Substitutions in a nanobody directed at Thioredoxin-3

The target was Thioredoxin-3: MSKVIHVTSNEELDKYLQHQRVVVDFSAEWCGPCRAIAPVFDKLSNEFTTFTFVHVDIDKVNTHPIVKEIRSVPTFYFYVNGAKVSEFSGANEATLRSTLEANI

The starting nanobody, numbered sequentially along its chain, was: QVQLVESGGGLVQAGGSLRLSCAASGITFSDYSMAWYRQDPGKQRALVARIYTDGSTDYDDSVKGRFTISRDNAKNTVHLQMNSLKPEDTAVYYCNARNSDFGEFYWGQGTQVTVSS

All structures and outcomes described here were computed, and none was confirmed by experiment.

The first candidate carried S33->A and G103->F, and was predicted to bind less tightly than the starting nanobody, the initial template. Binder position 33, in CDR1, made no steady contact in either form. In CDR3, G103 formed a backbone hydrogen bond with target V73; F103 kept it and added packing against target W30, C31, P33 and V73. However, binder S100 lost its packing against target W30 and its backbone hydrogen bond to G32, while framework Q44 moved from target N62 to N10, K60 and V61. These shifts may have outweighed the new packing.

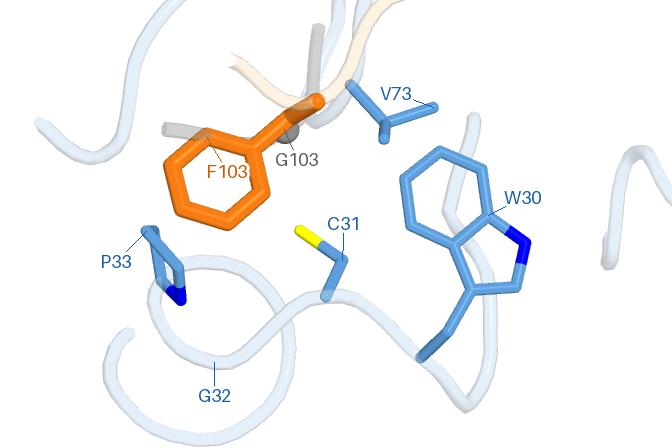
G103->F is shown with the old residue in gray, the new one in orange, and target W30, C31, G32, P33 and V73 in blue. The close-ups each come from a single predicted structure, whose polar contacts are dashed; some don't hold up in repeat predictions, and the text doesn't count them.

When the binder underwent S33->A and E104->L, its complex was expected to form more readily. Position 33 again had no steady partner. In CDR3, E104 had only grazed target W30, whereas L104 grazed both W30 and S72. Removing a charge at the edge of the interface may have lowered the cost of shedding water, although such light contacts explained little. This candidate became the template.

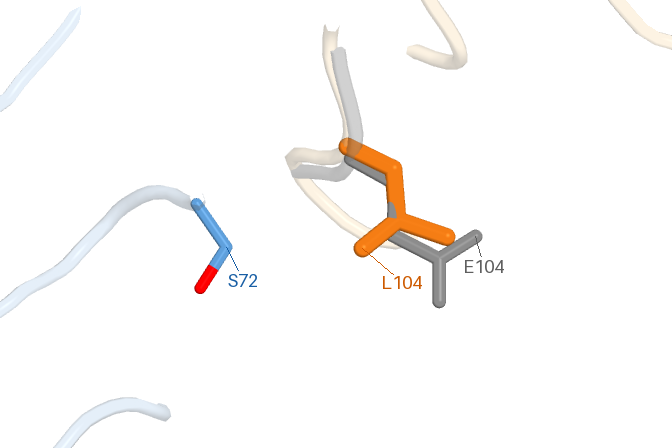
E104->L is shown beside target S72.

Swapping in S100->Y and F102->Y gave a weaker predicted binder. Y100 retained the serine's contacts with target W30 and G32, and Y102 brushed target P33 and V73 just as phenylalanine had. Binder R98 even gained a salt bridge to target D59, so the contacts did not account for the decline.

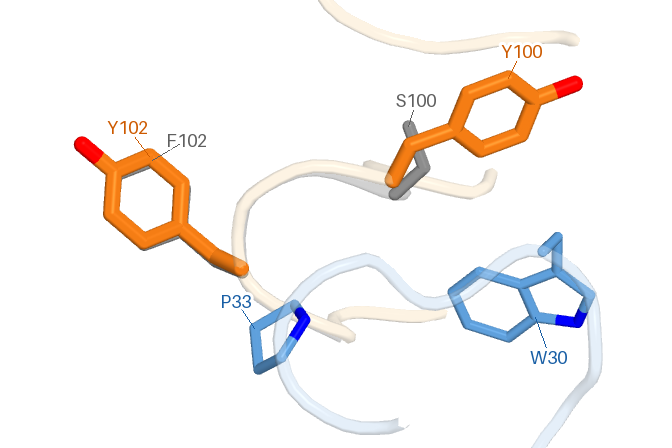
S100->Y and F102->Y are shown with target W30 and P33.

The candidate with R98->L and G103->Y was predicted to bind far less tightly than the template. R98 had rested against target W30, and G103 had bonded to the backbone of target V73. The variant could not be placed reliably, leaving its contacts unknown. Loss of the long, charged arginine, the bulk of the tyrosine, or both could have been responsible.

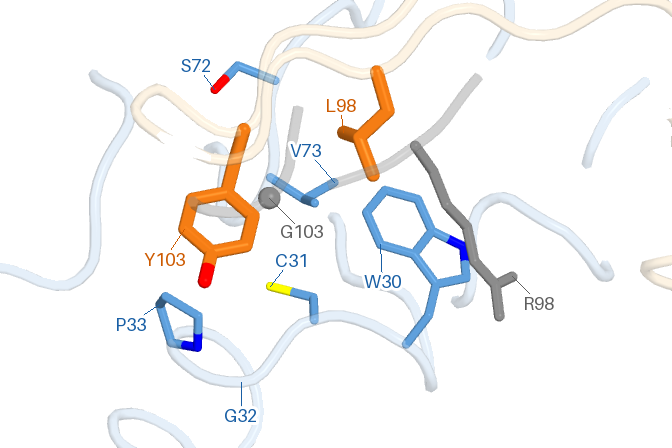
G103->Y and R98->L are shown with target W30, P33, S72 and V73.

With D58->E, S100->Y and F102->E, the modelled complex formed less readily. Binder position 58, in CDR2, had no steady contact before or after. Y100 preserved the contacts with target W30 and G32, E102 only skimmed target P33 and V73, and binder R98 again gained the salt bridge to target D59. The contacts offered no clear cause, but an added salt bridge was evidently no guarantee of improvement.

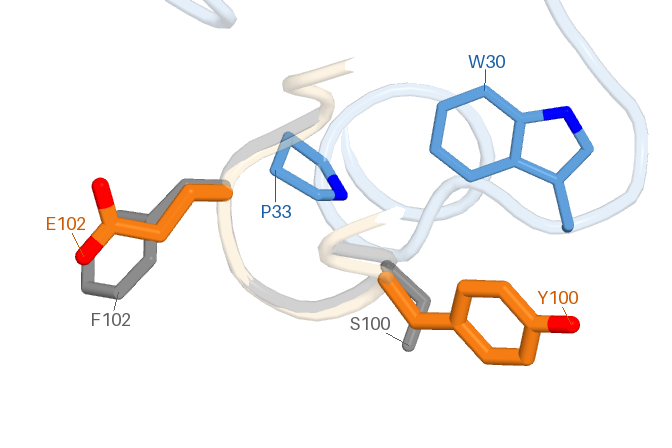
S100->Y and F102->E are shown near target W30 and P33.

Introducing N99->F and F105->N left a much weaker predicted binder. N99 had made only glancing contact with target W30, but F105 had nestled among target W30, I58, I70, R71, S72 and V73. No dependable structure emerged for the variant. A small polar amide was probably a poor replacement for a ring on this largely hydrophobic patch, though the added bulk at 99 may also have mattered.

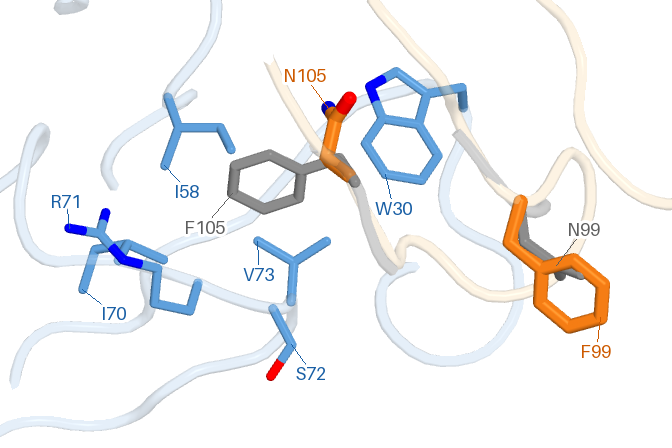
F105->N and N99->F are laid onto the template's pose, with target W30, I58, I70, R71, S72 and V73.

The candidate combining R98->W, S100->Y and D101->W was computed to bind far less tightly. In the template, R98 and S100 both leaned on target W30, and D101 lightly touched target P33. The variant's position on the target was uncertain. Three large aromatic side chains may have crowded this stretch of CDR3 or altered its shape.

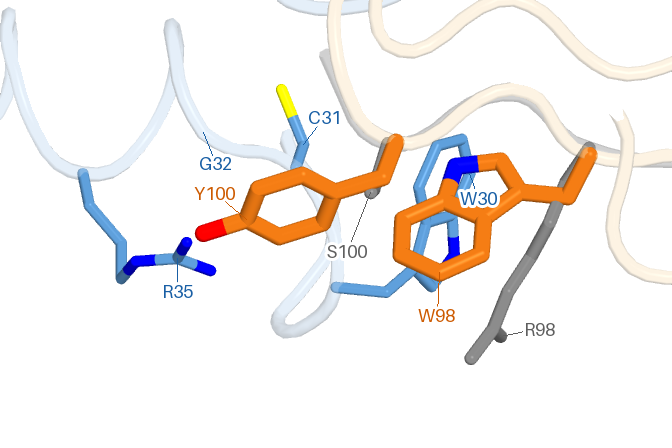
S100->Y and R98->W are laid onto the template's pose, with target W30, C31, G32 and R35.

After G103->A and F105->L, the complex was expected to form much less readily. A103 kept the backbone hydrogen bond to target V73 and added packing there. L105 still met target I58 and R71 and made a backbone hydrogen bond to R71, but lacked the ring's packing against W30, I70, S72 and V73. Binder S100 also lost target W30 and G32, while framework Q44 gained target N10, K60 and V61. Poorer coverage of the target tryptophan was a plausible cause.

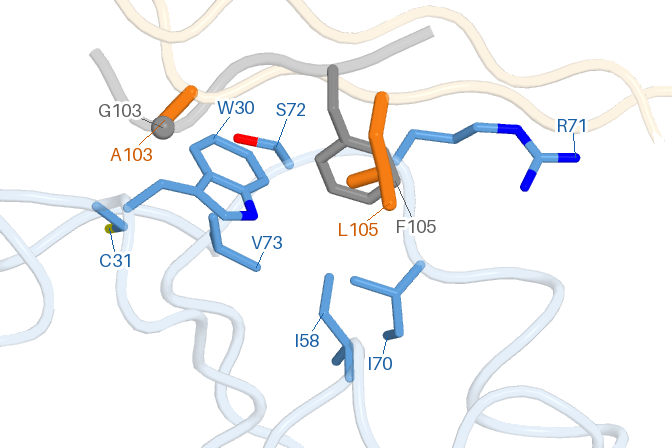
F105->L and G103->A are shown with target W30, I58, I70, R71 and V73.

Swapping in S100->Y, D101->E and G103->F gave a stronger predicted binder. F103 lay against target W30, C31, P33 and V73 and kept the backbone hydrogen bond to V73. Y100 held target W30 without the bond to G32, E101 gave up a faint contact with target P33, and framework Q44 gained a hydrogen bond to target N10 and packing against K60 and V61. The ring at 103 offered an attractive explanation, yet it had made the same contacts in the unsuccessful first candidate, so any benefit seemed to depend on its neighbors. All three substitutions entered the template.

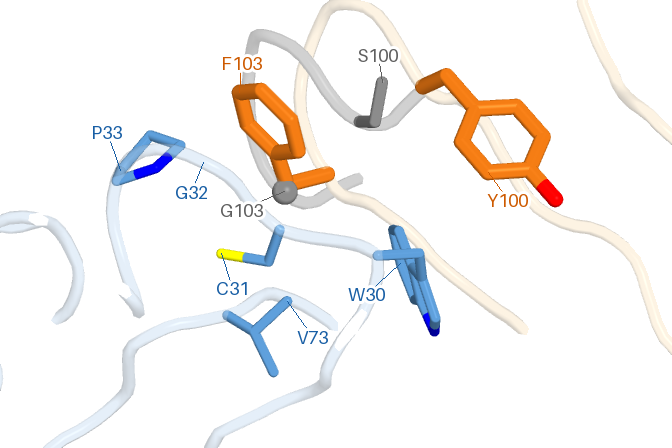
G103->F and S100->Y are shown with target W30, C31, G32, P33 and V73.

The candidate with F103->V and F105->L was predicted to bind far less tightly than this new template. Both rings had touched target W30, with F103 extending to target P33 and V73 and F105 to target I58 and I70. No trustworthy arrangement was found for the variant. Since both replacements were hydrophobic, size and aromatic shape probably mattered at one or both positions.

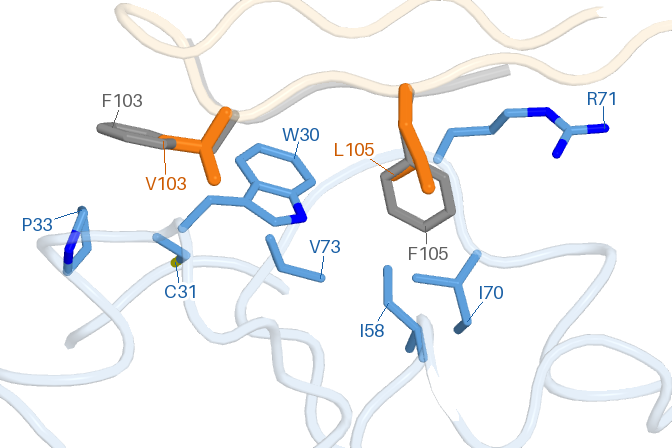
F103->V and F105->L are shown with target W30, P33, I58, I70 and V73.

When the binder underwent Y100->W and F105->W, its modelled complex formed much less readily. Y100 had lain against target W30, and F105 had occupied the adjoining patch around target I58 and I70. The new contacts could not be established. Tryptophan may have been too large for the site at 105, although its effect could not be separated from that at 100.

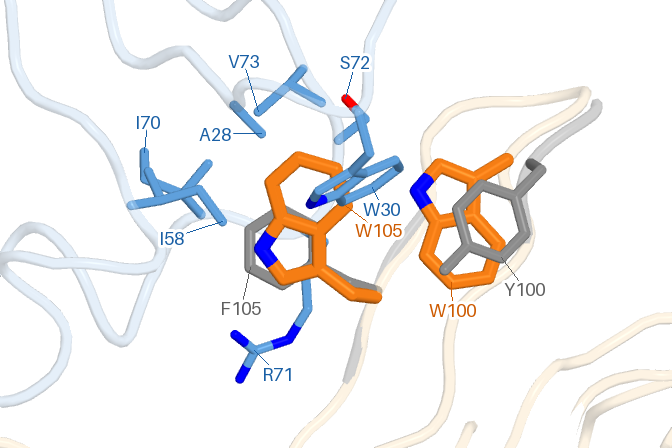
F105->W and Y100->W are laid onto the template's pose, with target W30, I58, I70 and R71.

With L104->A and Y106->D, the nanobody ended up a much weaker predicted binder. In this template, L104 packed against target S72 and Y106 against target R71. A104 hardly reached either residue, while D106 formed a salt bridge with R71. The charge pair apparently failed to repay the lost packing, as often happens at surfaces where water competes for both charges.

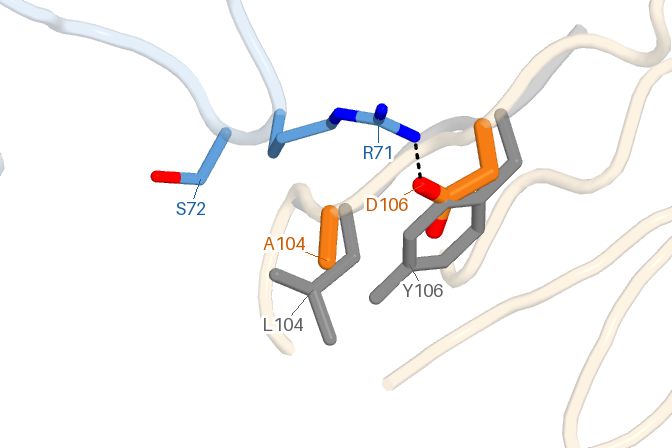
L104->A and Y106->D are shown with target R71 and S72.

The candidate bearing L104->F and Y106->R was expected to bind far less tightly. F104 retained the packing against target S72. R106 still lay along target R71, but now set one positive charge beside another. Repulsion was a likely contributor, whereas tyrosine could offer the target arginine an uncharged aromatic face.

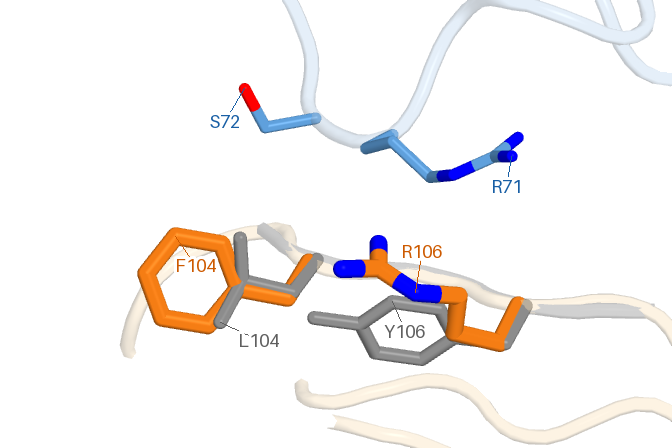
L104->F and Y106->R are shown with target R71 and S72.

Following L104->P, F105->Y and Y106->L, the complex was predicted to form much less readily. This CDR3 segment had run alongside target R71 and S72, with a backbone hydrogen bond from F105 to R71. The variant had no well-defined placement. Proline may have distorted the segment, and the added hydroxyl at 105 and lost ring at 106 were also possible causes.

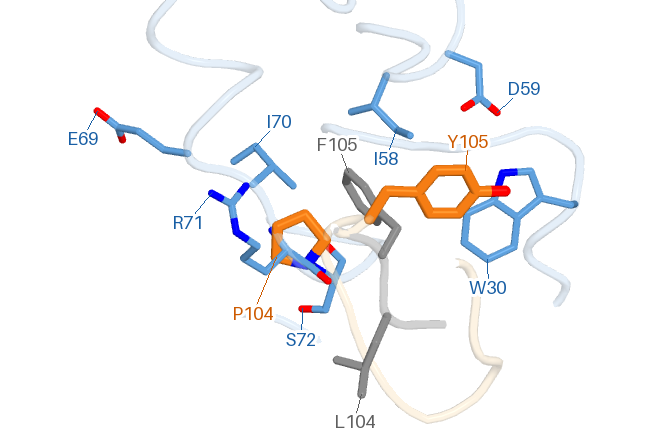
F105->Y and L104->P are laid onto the template's pose, with target W30, I58, D59, I70, R71 and S72.

Introducing F103->Y, F105->Y and Y106->L produced a much weaker predicted binder. Y103 reproduced the phenylalanine's contacts. Y105 kept target W30, I58 and the backbone bond to R71, and gained a hydrogen bond to D59, but no longer packed against I70, R71 or S72. L106 scarcely reached target R71. The new polar interaction seemed a poor exchange for the packing lost along this target loop.

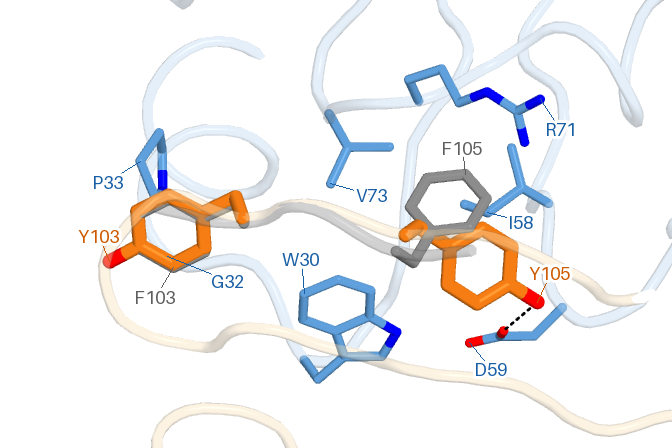
F103->Y and F105->Y are shown with target W30, P33, I58, D59, R71 and V73.

The candidate with Y100->E and F102->L was predicted to bind more tightly than the template. E100 rested against target W30 as tyrosine had, and position 102 had no steady contact in either form. Binder R98 lost a salt bridge that it had made with target D59 in the template. The contacts did not explain the gain, but they suggested that neither this bridge nor a ring at 100 or 102 was required. Both substitutions were carried forward.

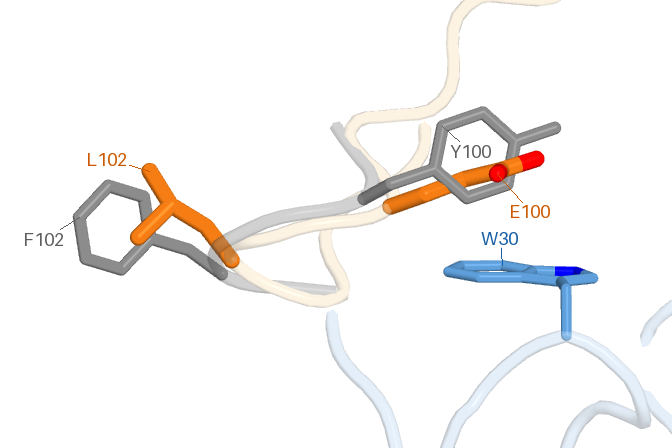
Y100->E and F102->L are shown beside target W30.

When the binder underwent R98->K, F103->L and Y106->K, its complex was expected to form much less readily. R98 and F103 had both contacted target W30, and Y106 had covered target R71. The variant could not be positioned with confidence. Reduced packing around the tryptophan and a positive charge near the target arginine were reasonable suspects, but neither was isolated.

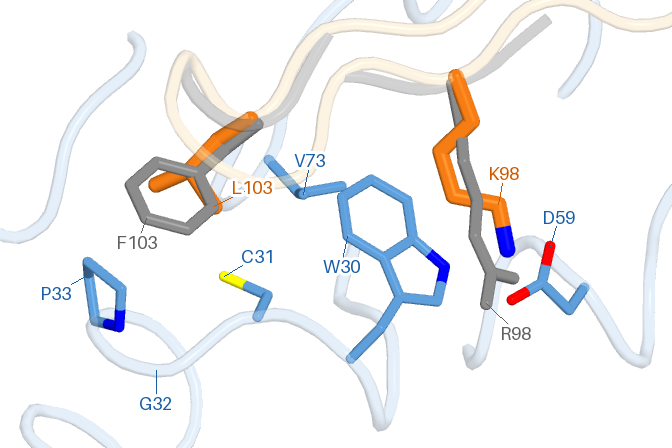
F103->L and R98->K are shown with target W30, C31, P33, D59 and V73.

The best design overall was therefore the template produced by Y100->E and F102->L. Relative to the starting nanobody it carried S33->A, S100->E, D101->E, F102->L, G103->F and E104->L, and it was predicted to bind far better, with a confidently modelled interface.

Its sequence was: QVQLVESGGGLVQAGGSLRLSCAASGITFSDYAMAWYRQDPGKQRALVARIYTDGSTDYDDSVKGRFTISRDNAKNTVHLQMNSLKPEDTAVYYCNARNEELFLFYWGQGTQVTVSS

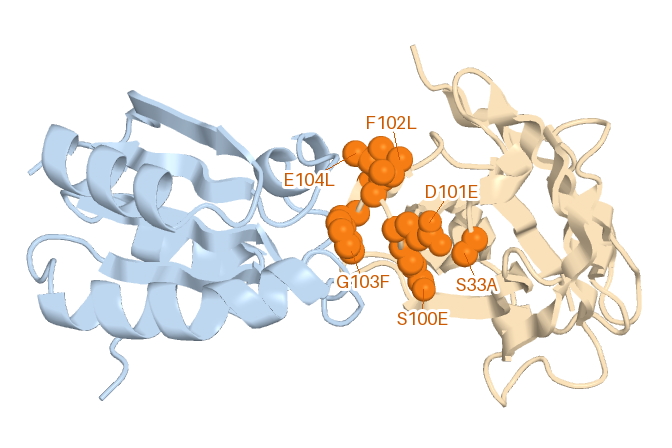
The final complex is shown with the target in pale blue, the binder in pale orange, and side chains that differ from the start as orange spheres.

For this target, the predictions favored a CDR3 that surrounded target W30 and followed the target loop from I70 to V73. Binder F103 and F105 carried the interface, each combining broad packing by its ring with a backbone hydrogen bond, although F103 appeared in an improved design only alongside neighboring changes. Binder R98 and E100 added to the cover over target W30, hydrophobic L104 met target S72, and aromatic Y106 met target R71. Framework Q44, R45 and W107, never varied, formed a second patch around target K60 to T63.

The predictions left some room for change at binder positions 100 to 102, but every candidate that replaced R98, F105 or Y106 fared far worse, always with other substitutions present. They favored keeping those three residues and, once it was in place, F103. They argued against smaller, larger or more polar side chains at 105, against either charge at 106, and against giving up packing to gain a salt bridge or hydrogen bond.